Q: The target is an HAD-IB family hydrolase from Eubacteriales: MTLITKKIYVNSGTKNKDKIKDFYINQQQNDDVIISASPRFVLAPICKELGIDNLICSEVDVHSGKYNGKNCHGEEKVVRFRAIYKEDKVDKFYSDSRSDTPMALISAEPFIIKGNTIKPWN

The starting minibinder is: GPNVFGSSGLQPDWYQIDVEFELSEPLKSQEAADKFFEENYDDLSEFFRDILSMIADDPDAYDADNADMSMSMSKDGSEVYVRYIVHKKPQQ

Backbone model:
């Protein structure tokens, strides 16, 4: 009758990961930032693989699913970015989601990713 | 300033979420497990949709309406293992 969550395992994959890795590697800089609503425990493996040190994301207890702080989504991404980078402007911004429009609006060159293509945000 | 990457490239085409649940009372047979799964399917589906909303940068990119969900039982029936598989919607 009663269910007690003991452990959550998350696995994932993508069809285009080699092309996406090549895109990042070809333009990667030491001060690149990943900003994501995804929890740190989901992002840590790919960040390690890509050598990305600047990660802004949701902090979530993997066992309970409880957020520590706000979900790093939409407008909150801008709040979190500015808390760390102050008045620094975003040069290029890349995202495959229109929910990231708040970040795009503070970026000099925002781009939308659709599958294998990268286009201006609008 | 820096270059910033939102959900670009790090948002996978599919997620597989596996959850181990402990039961307050053991299931005594596979038939009991099947009935339990049928009776709790909607509650489990909502639970996994909440996890998807937590783990995905953009949960609306995923086709939760057509997610696959299955359950198995531990040997002594004290735990159930539920698997949820969801794919990204086709991009426009």
């Amino acid at each position: 009758m009663t269910l007690i969550t003991k452990k959550i395992y998350v696995n994932s994959g993508t069809k285009n990961k080699d092309k996406i890795k090549d895109f990042y590697i070809n333009q990667q800089q030491n001060d690149d930032v990943i900003i994501s609503a995804s929890p740190r425990f989901v992002l840590a493996p790919i960040c390690k693989e890509l050598g990305i040190d600047n990660l802004i994301c949701s902090e979530v207890d993997v066992h309970s699913g409880k957020y520590n702080g706000k979900n790093c989504h939409g407008e909150e991404k801008v709040v979190r970015f500015r808390a760390i980078y102050k008045e620094d402007k975003v040069d290029k911004f890349y995202s495959d989601s229109r929910s990231d429009t708040p970040m795009a609006l503070i970026s000099a060159e925002p781009f939308i990713i659709k599958g294998n293509t990268i286009k201006p945000w609008n | 300033g820096p270059n910033v990457f939102g959900s670009s490239g790090l948002q996978p085409d599919w997620y597989q979420i596996d959850v181990e649940f402990e039961l307050s009372e053991p299931l005594k047979s596979q038939e009991a497990a099947d009935k339990f799964f049928e009776e709790n399917y909607d509650d489990l589906s909502e639970f996994f949709r909440d996890i998807l909303s937590m783990i995905a940068d953009d949960p609306d990119a995923y086709d939760a309406d057509n997610a696959d969900m299955s359950m198995s039982m531990s040997k002594d029936g004290s735990e159930v293992y539920v698997r949820y598989i969801v794919h990204k919607k086709p991009q426009q």

A: All the structures and binding outcomes here are computed predictions, not measurements.

Q: Tell me plainly whether S24D helps or harms binding.

A: It harms predicted binding, so the starting design remains the incumbent. The binder's loop residue Ser24 rests against target Thr2 and hydrogen-bonds to its backbone. Aspartate keeps those contacts, adds a hydrogen bond to Thr2 and reaches target Met1. Elsewhere, binder Phe5 loses target Ile34, but the contacts don't clearly explain the decline.

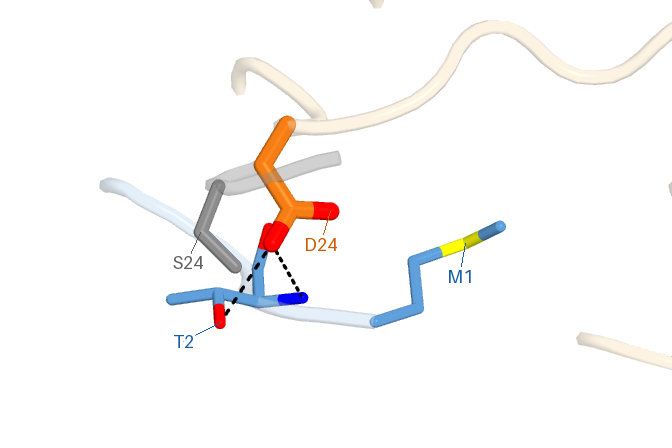
S24D beside target Met1 and Thr2, with the old side chain gray, the new one orange and target residues blue. Throughout, dashed lines are the polar contacts of just the one model drawn; the text follows the consensus of the predictions, so the two can differ.

Q: How does binding shift, if at all, with Q16I?

A: Predicted binding hardly shifts, and the incumbent stays. Gln16, in the binder's second strand, pairs with target Asn11 through its backbone. Isoleucine does the same, which probably explains the tolerance.

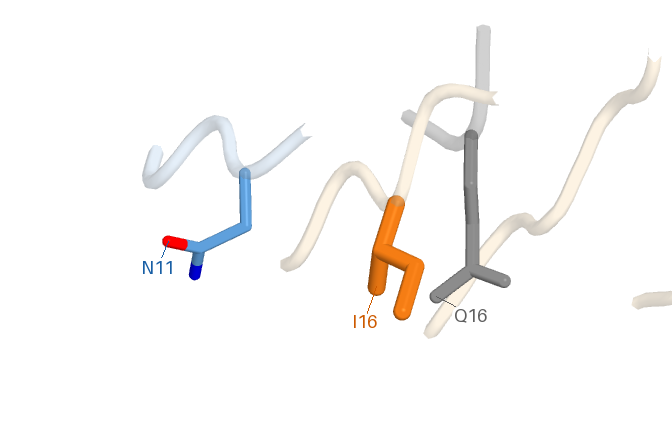
Q16I beside target Asn11.

Q: Would you expect G6S to help the binder engage the target?

A: No, it is predicted to hinder this incumbent, so it isn't kept. Gly6, in the binder's first strand, pairs with the backbone of target Tyr94. Serine preserves that, hydrogen-bonds to target Lys77 and Asp100, and sits against Phe93 and Ser95. However, binder Ser8 and Leu10 lose their packing against target Ser95 and Ile46, respectively. The neighboring loop, as it stands, may accommodate serine poorly.

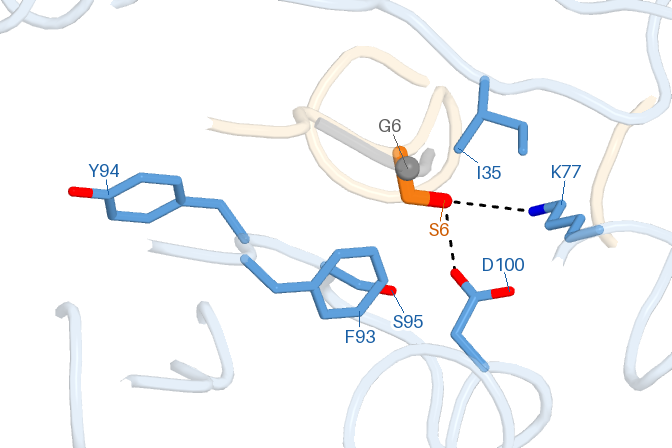
G6S among target Lys77, Phe93, Tyr94, Ser95 and Asp100.

Q: Does D57N cost us anything in binding?

A: Yes, modeled binding weakens, so Asp57 stays. This binder loop residue forms a salt bridge with target Lys77 and hydrogen bonds with Ser36, Ala37 and Ser38. Asparagine still bonds to Ala37 and Lys77, but loses the salt bridge and the bonds to the serines. The negative charge seems worth having, even near target Asp100.

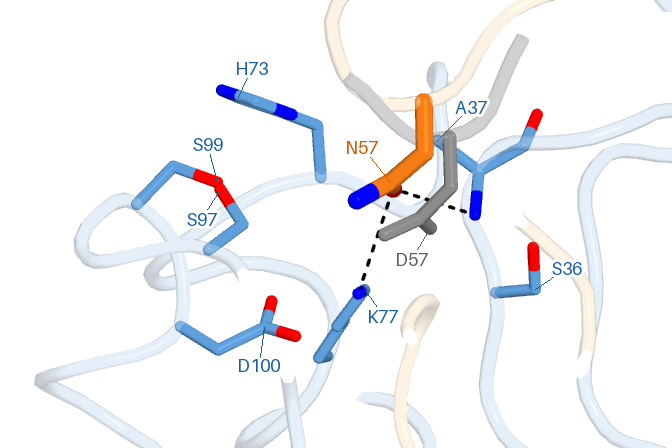
D57N near target Ser36, Ala37, Lys77 and Asp100.

Q: Does D57F help or harm?

A: It greatly harms predicted binding and is dropped. Phenylalanine only grazes target Ala37 and His73, giving up the aspartate's whole polar network. A bulky, nonpolar ring appears ill suited to this site.

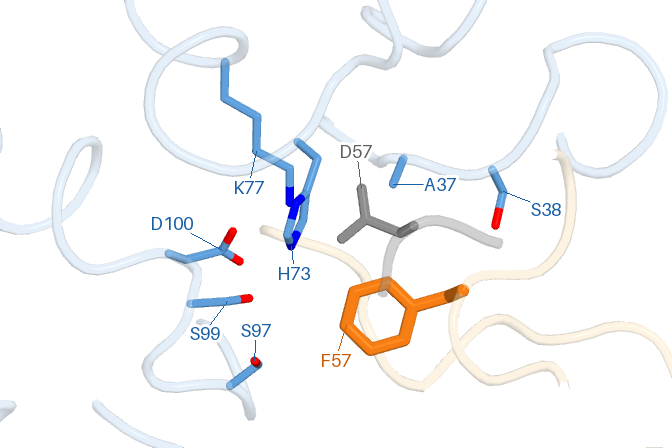
D57F near target Ala37, Ser38, His73 and Lys77.

Q: Which way, if any, does binding move with D57S?

A: Downward in the prediction, so the binder keeps Asp57. Serine makes no lasting contact with the target. Although polar, it is uncharged and probably too short to stand in for aspartate.

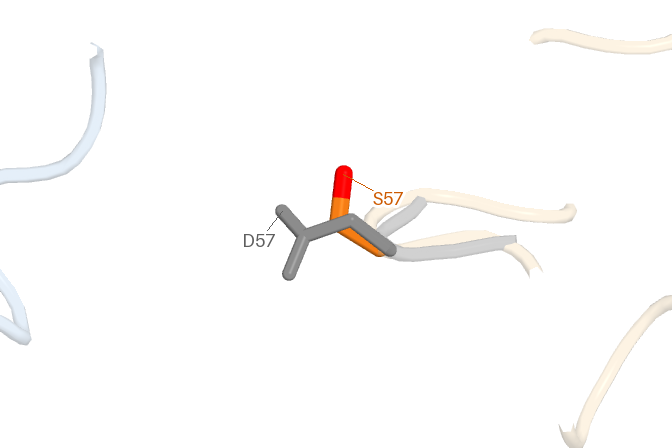
D57S with the old binder laid onto the new pose, and no target residue near enough to draw.

Q: Should G1A help engagement?

A: No, it is expected to hinder it, and the incumbent stands. Gly1, at the binder's amino terminus, hydrogen-bonds through its backbone to target Asp91, whereas alanine merely rests against that residue. New hydrogen bonds appear elsewhere, but binder Pro2, Val4 and Phe5 lose target Tyr85, Val33 and Ile34, respectively. Even a methyl group may unsettle this segment.

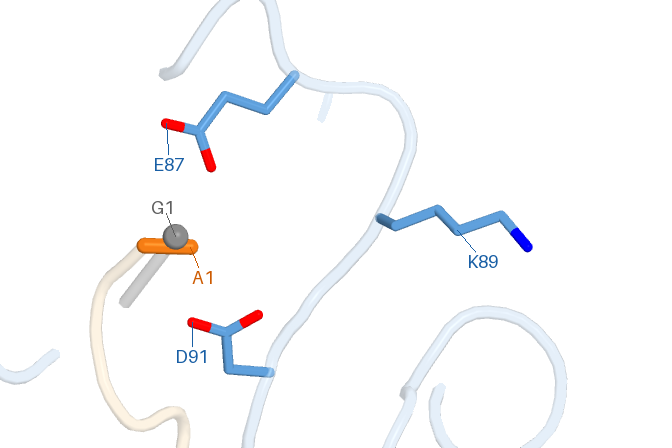
G1A near target Glu87, Lys89 and Asp91.

Q: Is there any binding cost to G6I?

A: Yes, predicted binding falls, and the edit is set aside. Isoleucine retains glycine's backbone pairing with target Tyr94 and adds contact with Ile35, Lys77 and Phe93. Yet binder Asn3, Val4 and Phe5 each lose some packing, suggesting that the branched side chain disturbs the strand's fit.

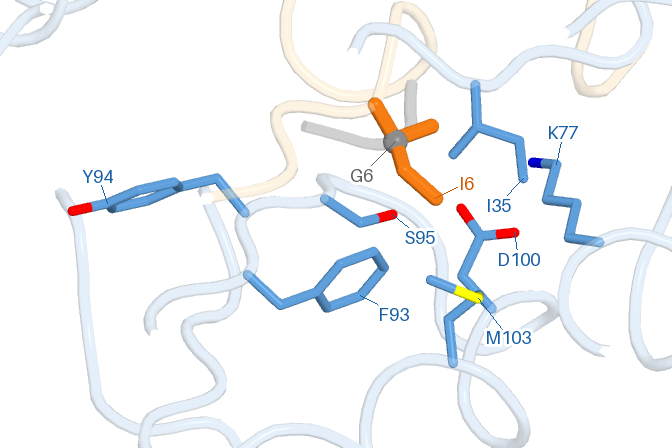
G6I among target Ile35, Lys77, Phe93 and Tyr94.

Q: Plainly, does S7G help or harm?

A: It helps predicted binding, and this variant becomes the incumbent. Binder Ser7, just past the first strand, only brushes target Ile35, while glycine forms a backbone hydrogen bond with it. Binder Ser8 also trades packing against target Ser95 for hydrogen bonds to Ser95 and Asp96. Glycine's conformational freedom may let the backbone pairing continue into the loop.

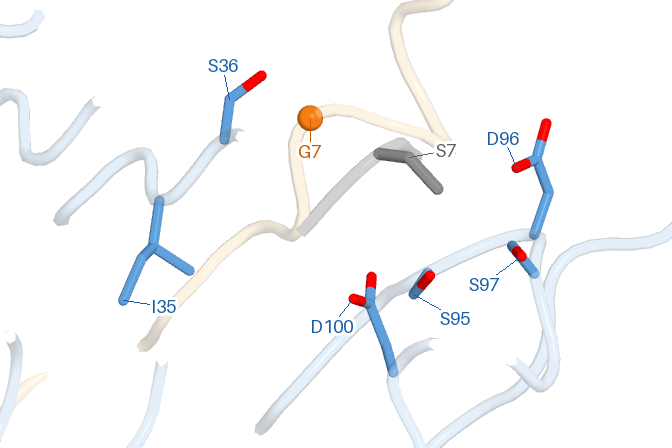
S7G near target Ile35, Ser95 and Asp96.

Q: Can you tell me whether binding shifts with G1Y?

A: It shifts sharply downward in the model, so the S7G design stays. Tyrosine lies against target Lys89 and Asp91, and its backbone bonds to target Gln29 instead of Asp91. As with alanine, binder Pro2 loses target Tyr85. Those shared losses may matter, though they don't explain why this drop is so large.

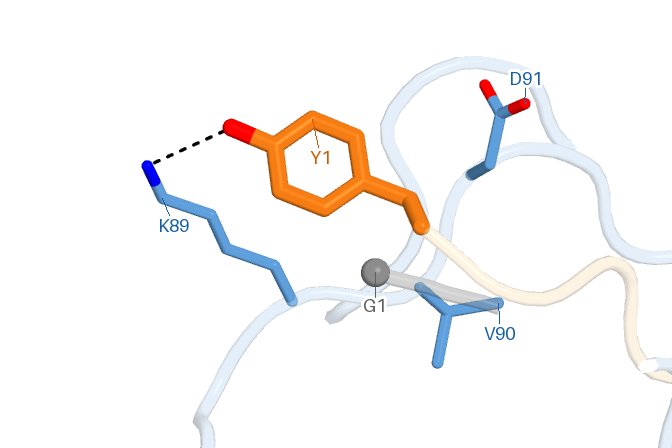
G1Y beside target Lys89, Val90 and Asp91.

Q: Would you expect P2A+F5Y to help?

A: No, the pair is predicted to hinder engagement severely, and neither edit is kept. Binder Pro2 nestles against target Asp31, Val33, Phe81 and Tyr85. Alanine keeps only Asp31 of these, though it adds a backbone bond to target Lys89. Tyrosine preserves binder Phe5's contacts and adds a hydrogen bond to target Gln27, while binder Ser8 loses its bonds to target Ser95 and Asp96. Losing proline's hydrophobic packing is a plausible cause, but this trial can't separate the edits.

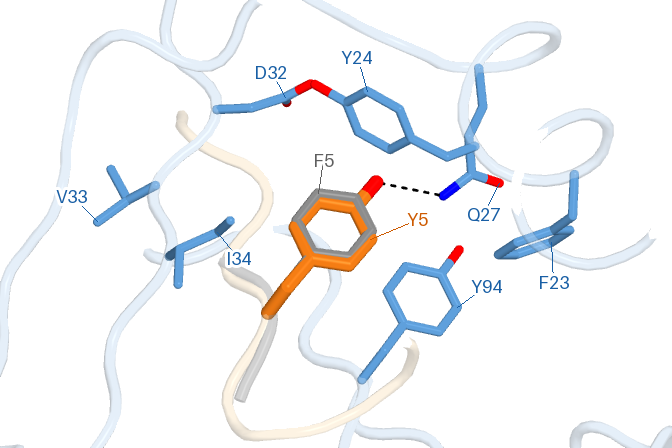
F5Y near target Tyr24, Gln27, Asp32 and Tyr94.

Q: Does F5I+G9L cost any binding?

A: No, it gains predicted binding, and both edits join S7G in the incumbent. In the first strand, Ile5 keeps phenylalanine's backbone pairing and contact with target Tyr24, but gives up Asp32 and Tyr94. In the binder's loop, Gly9 scarcely reaches the target, whereas leucine settles against target Tyr94, Ser95, Asp96 and Ile113. Leucine may cover exposed hydrophobic surface, though neither edit can be credited alone.

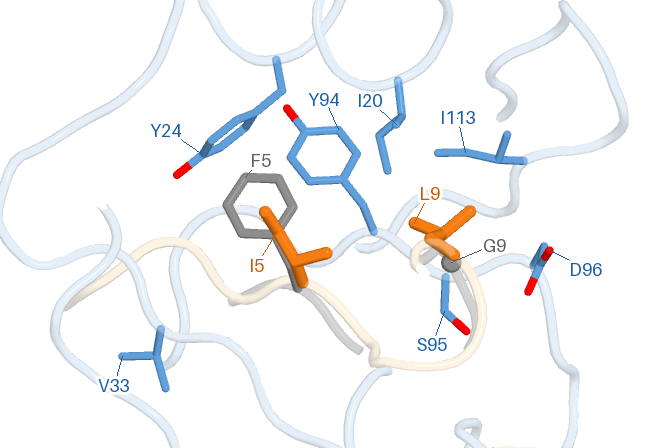
F5I+G9L among target Tyr24, Tyr94, Ser95, Asp96 and Ile113.

Q: Is D18L a help or a harm?

A: Neither, really, in the prediction, so the incumbent is unchanged. At this second-strand position, aspartate and leucine both lean on target Tyr9 and pair with its backbone. The charge appears dispensable.

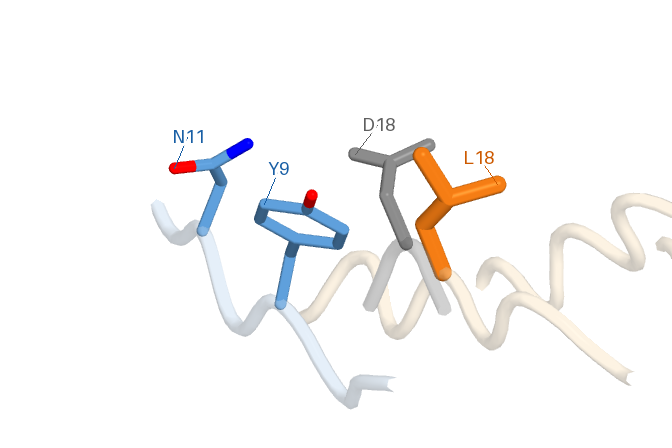
D18L beside target Tyr9 and Asn11.

Q: How does binding respond to D13L?

A: Computed binding stays about level, and the edit isn't adopted. Binder Asp13, at the start of the second strand, touches target Thr14 and hydrogen-bonds to the backbone of Lys15. Leucine rests against Lys15 instead. Both pair with the backbone of target Gly13, which may be what counts.

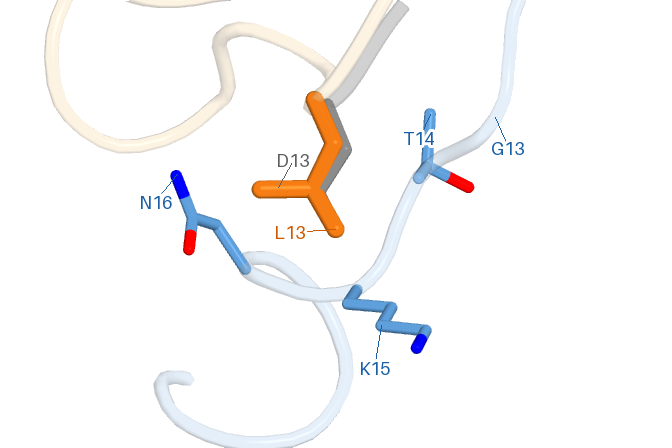
D13L beside target Gly13, Thr14, Lys15 and Asn16.

Q: Would Y15G+L44D help the binder engage?

A: No, predicted binding is far worse, and the incumbent stays. Binder Tyr15, in the second strand, lies against target Val10 and Ser12, while Leu44, in the binder's first helix, just skims target Leu3. The variant can't be placed reliably on the target, so its contacts are unknown. Glycine could destabilize the strand, and aspartate could disrupt hydrophobic packing around the helix. Either or both might be responsible.

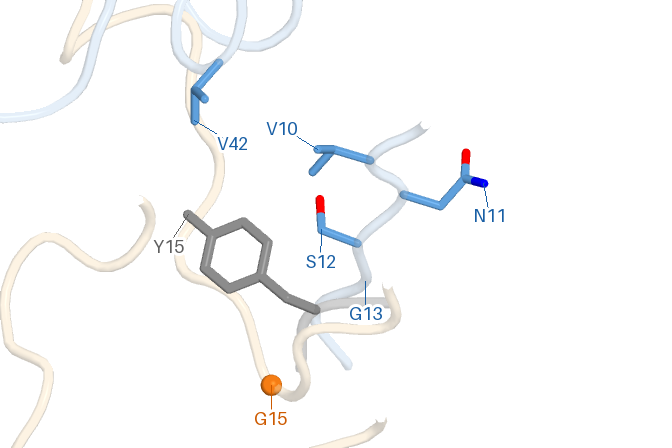
Y15G with the variant laid onto the earlier design's pose, near target Val10, Ser12 and Val42.

Q: Does G6S cost us anything on the current incumbent?

A: No, here it gains predicted binding and is carried forward. As before, serine keeps the backbone pairing with target Tyr94, bonds to Lys77 and Asp100, and touches Phe93 and Ser95. This time binder Ser8 and Leu10 lose nothing. Ser8 adds a bond to the backbone of target Asp96, and binder Met54 packs against target Tyr67. The intervening edits, F5I+S7G+G9L, may let the loop accommodate serine, though which of them matters is unresolved.

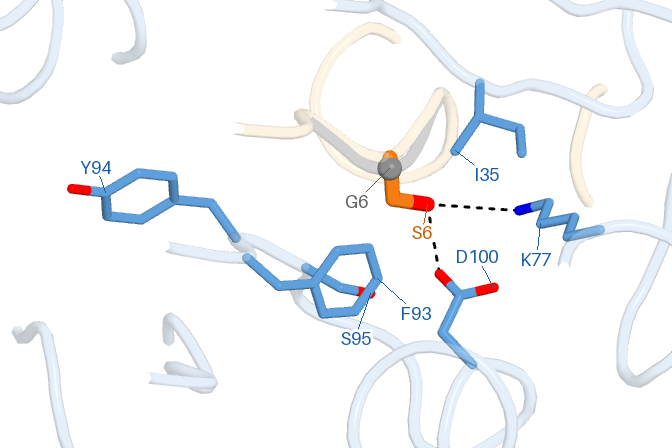
G6S near target Ile35, Lys77, Phe93, Tyr94, Ser95 and Asp100.

Q: Which design is best overall?

A: F5I+G6S+S7G+G9L, which has a confidently modeled interface and is predicted to bind far better than the start.

Its sequence is: GPNVISGSLLQPDWYQIDVEFELSEPLKSQEAADKFFEENYDDLSEFFRDILSMIADDPDAYDADNADMSMSMSKDGSEVYVRYIVHKKPQQ

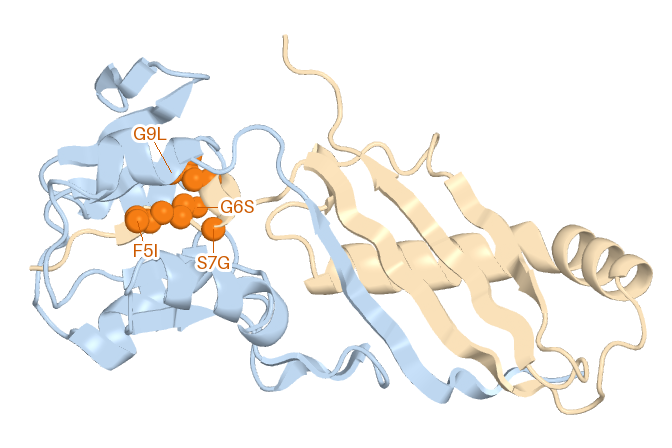
The whole final complex, with the target pale blue, the binder pale orange and side chains that differ from the start as orange spheres.

Q: What does this target want from a binder?

A: The predictions favor backbone pairing along two binder strands. The first runs between target Val33 to Ile35 and Lys92 to Tyr94. The second follows target Ile4 to Gly13 and accepts hydrophobic replacements at binder positions 13, 16 and 18 without clear gain.

Around the binder's first strand, they favor glycine at positions 1 and 7, Pro2 against the target's aromatic patch, and hydrophobic Ile5 and Leu9 together. Small, polar Ser6 is favored with its edited neighbors, but not in the starting design, so a rejected edit can merit another trial once its surroundings change. Elsewhere they favor keeping binder Ser24, and the carboxylate of Asp57 facing target Lys77.

They argue against alanine or tyrosine at position 1, aspartate at 24, neutral replacements at 57, and isoleucine at 6, at least in the starting design. They also strongly disfavor P2A+F5Y and Y15G+L44D, each as a pair.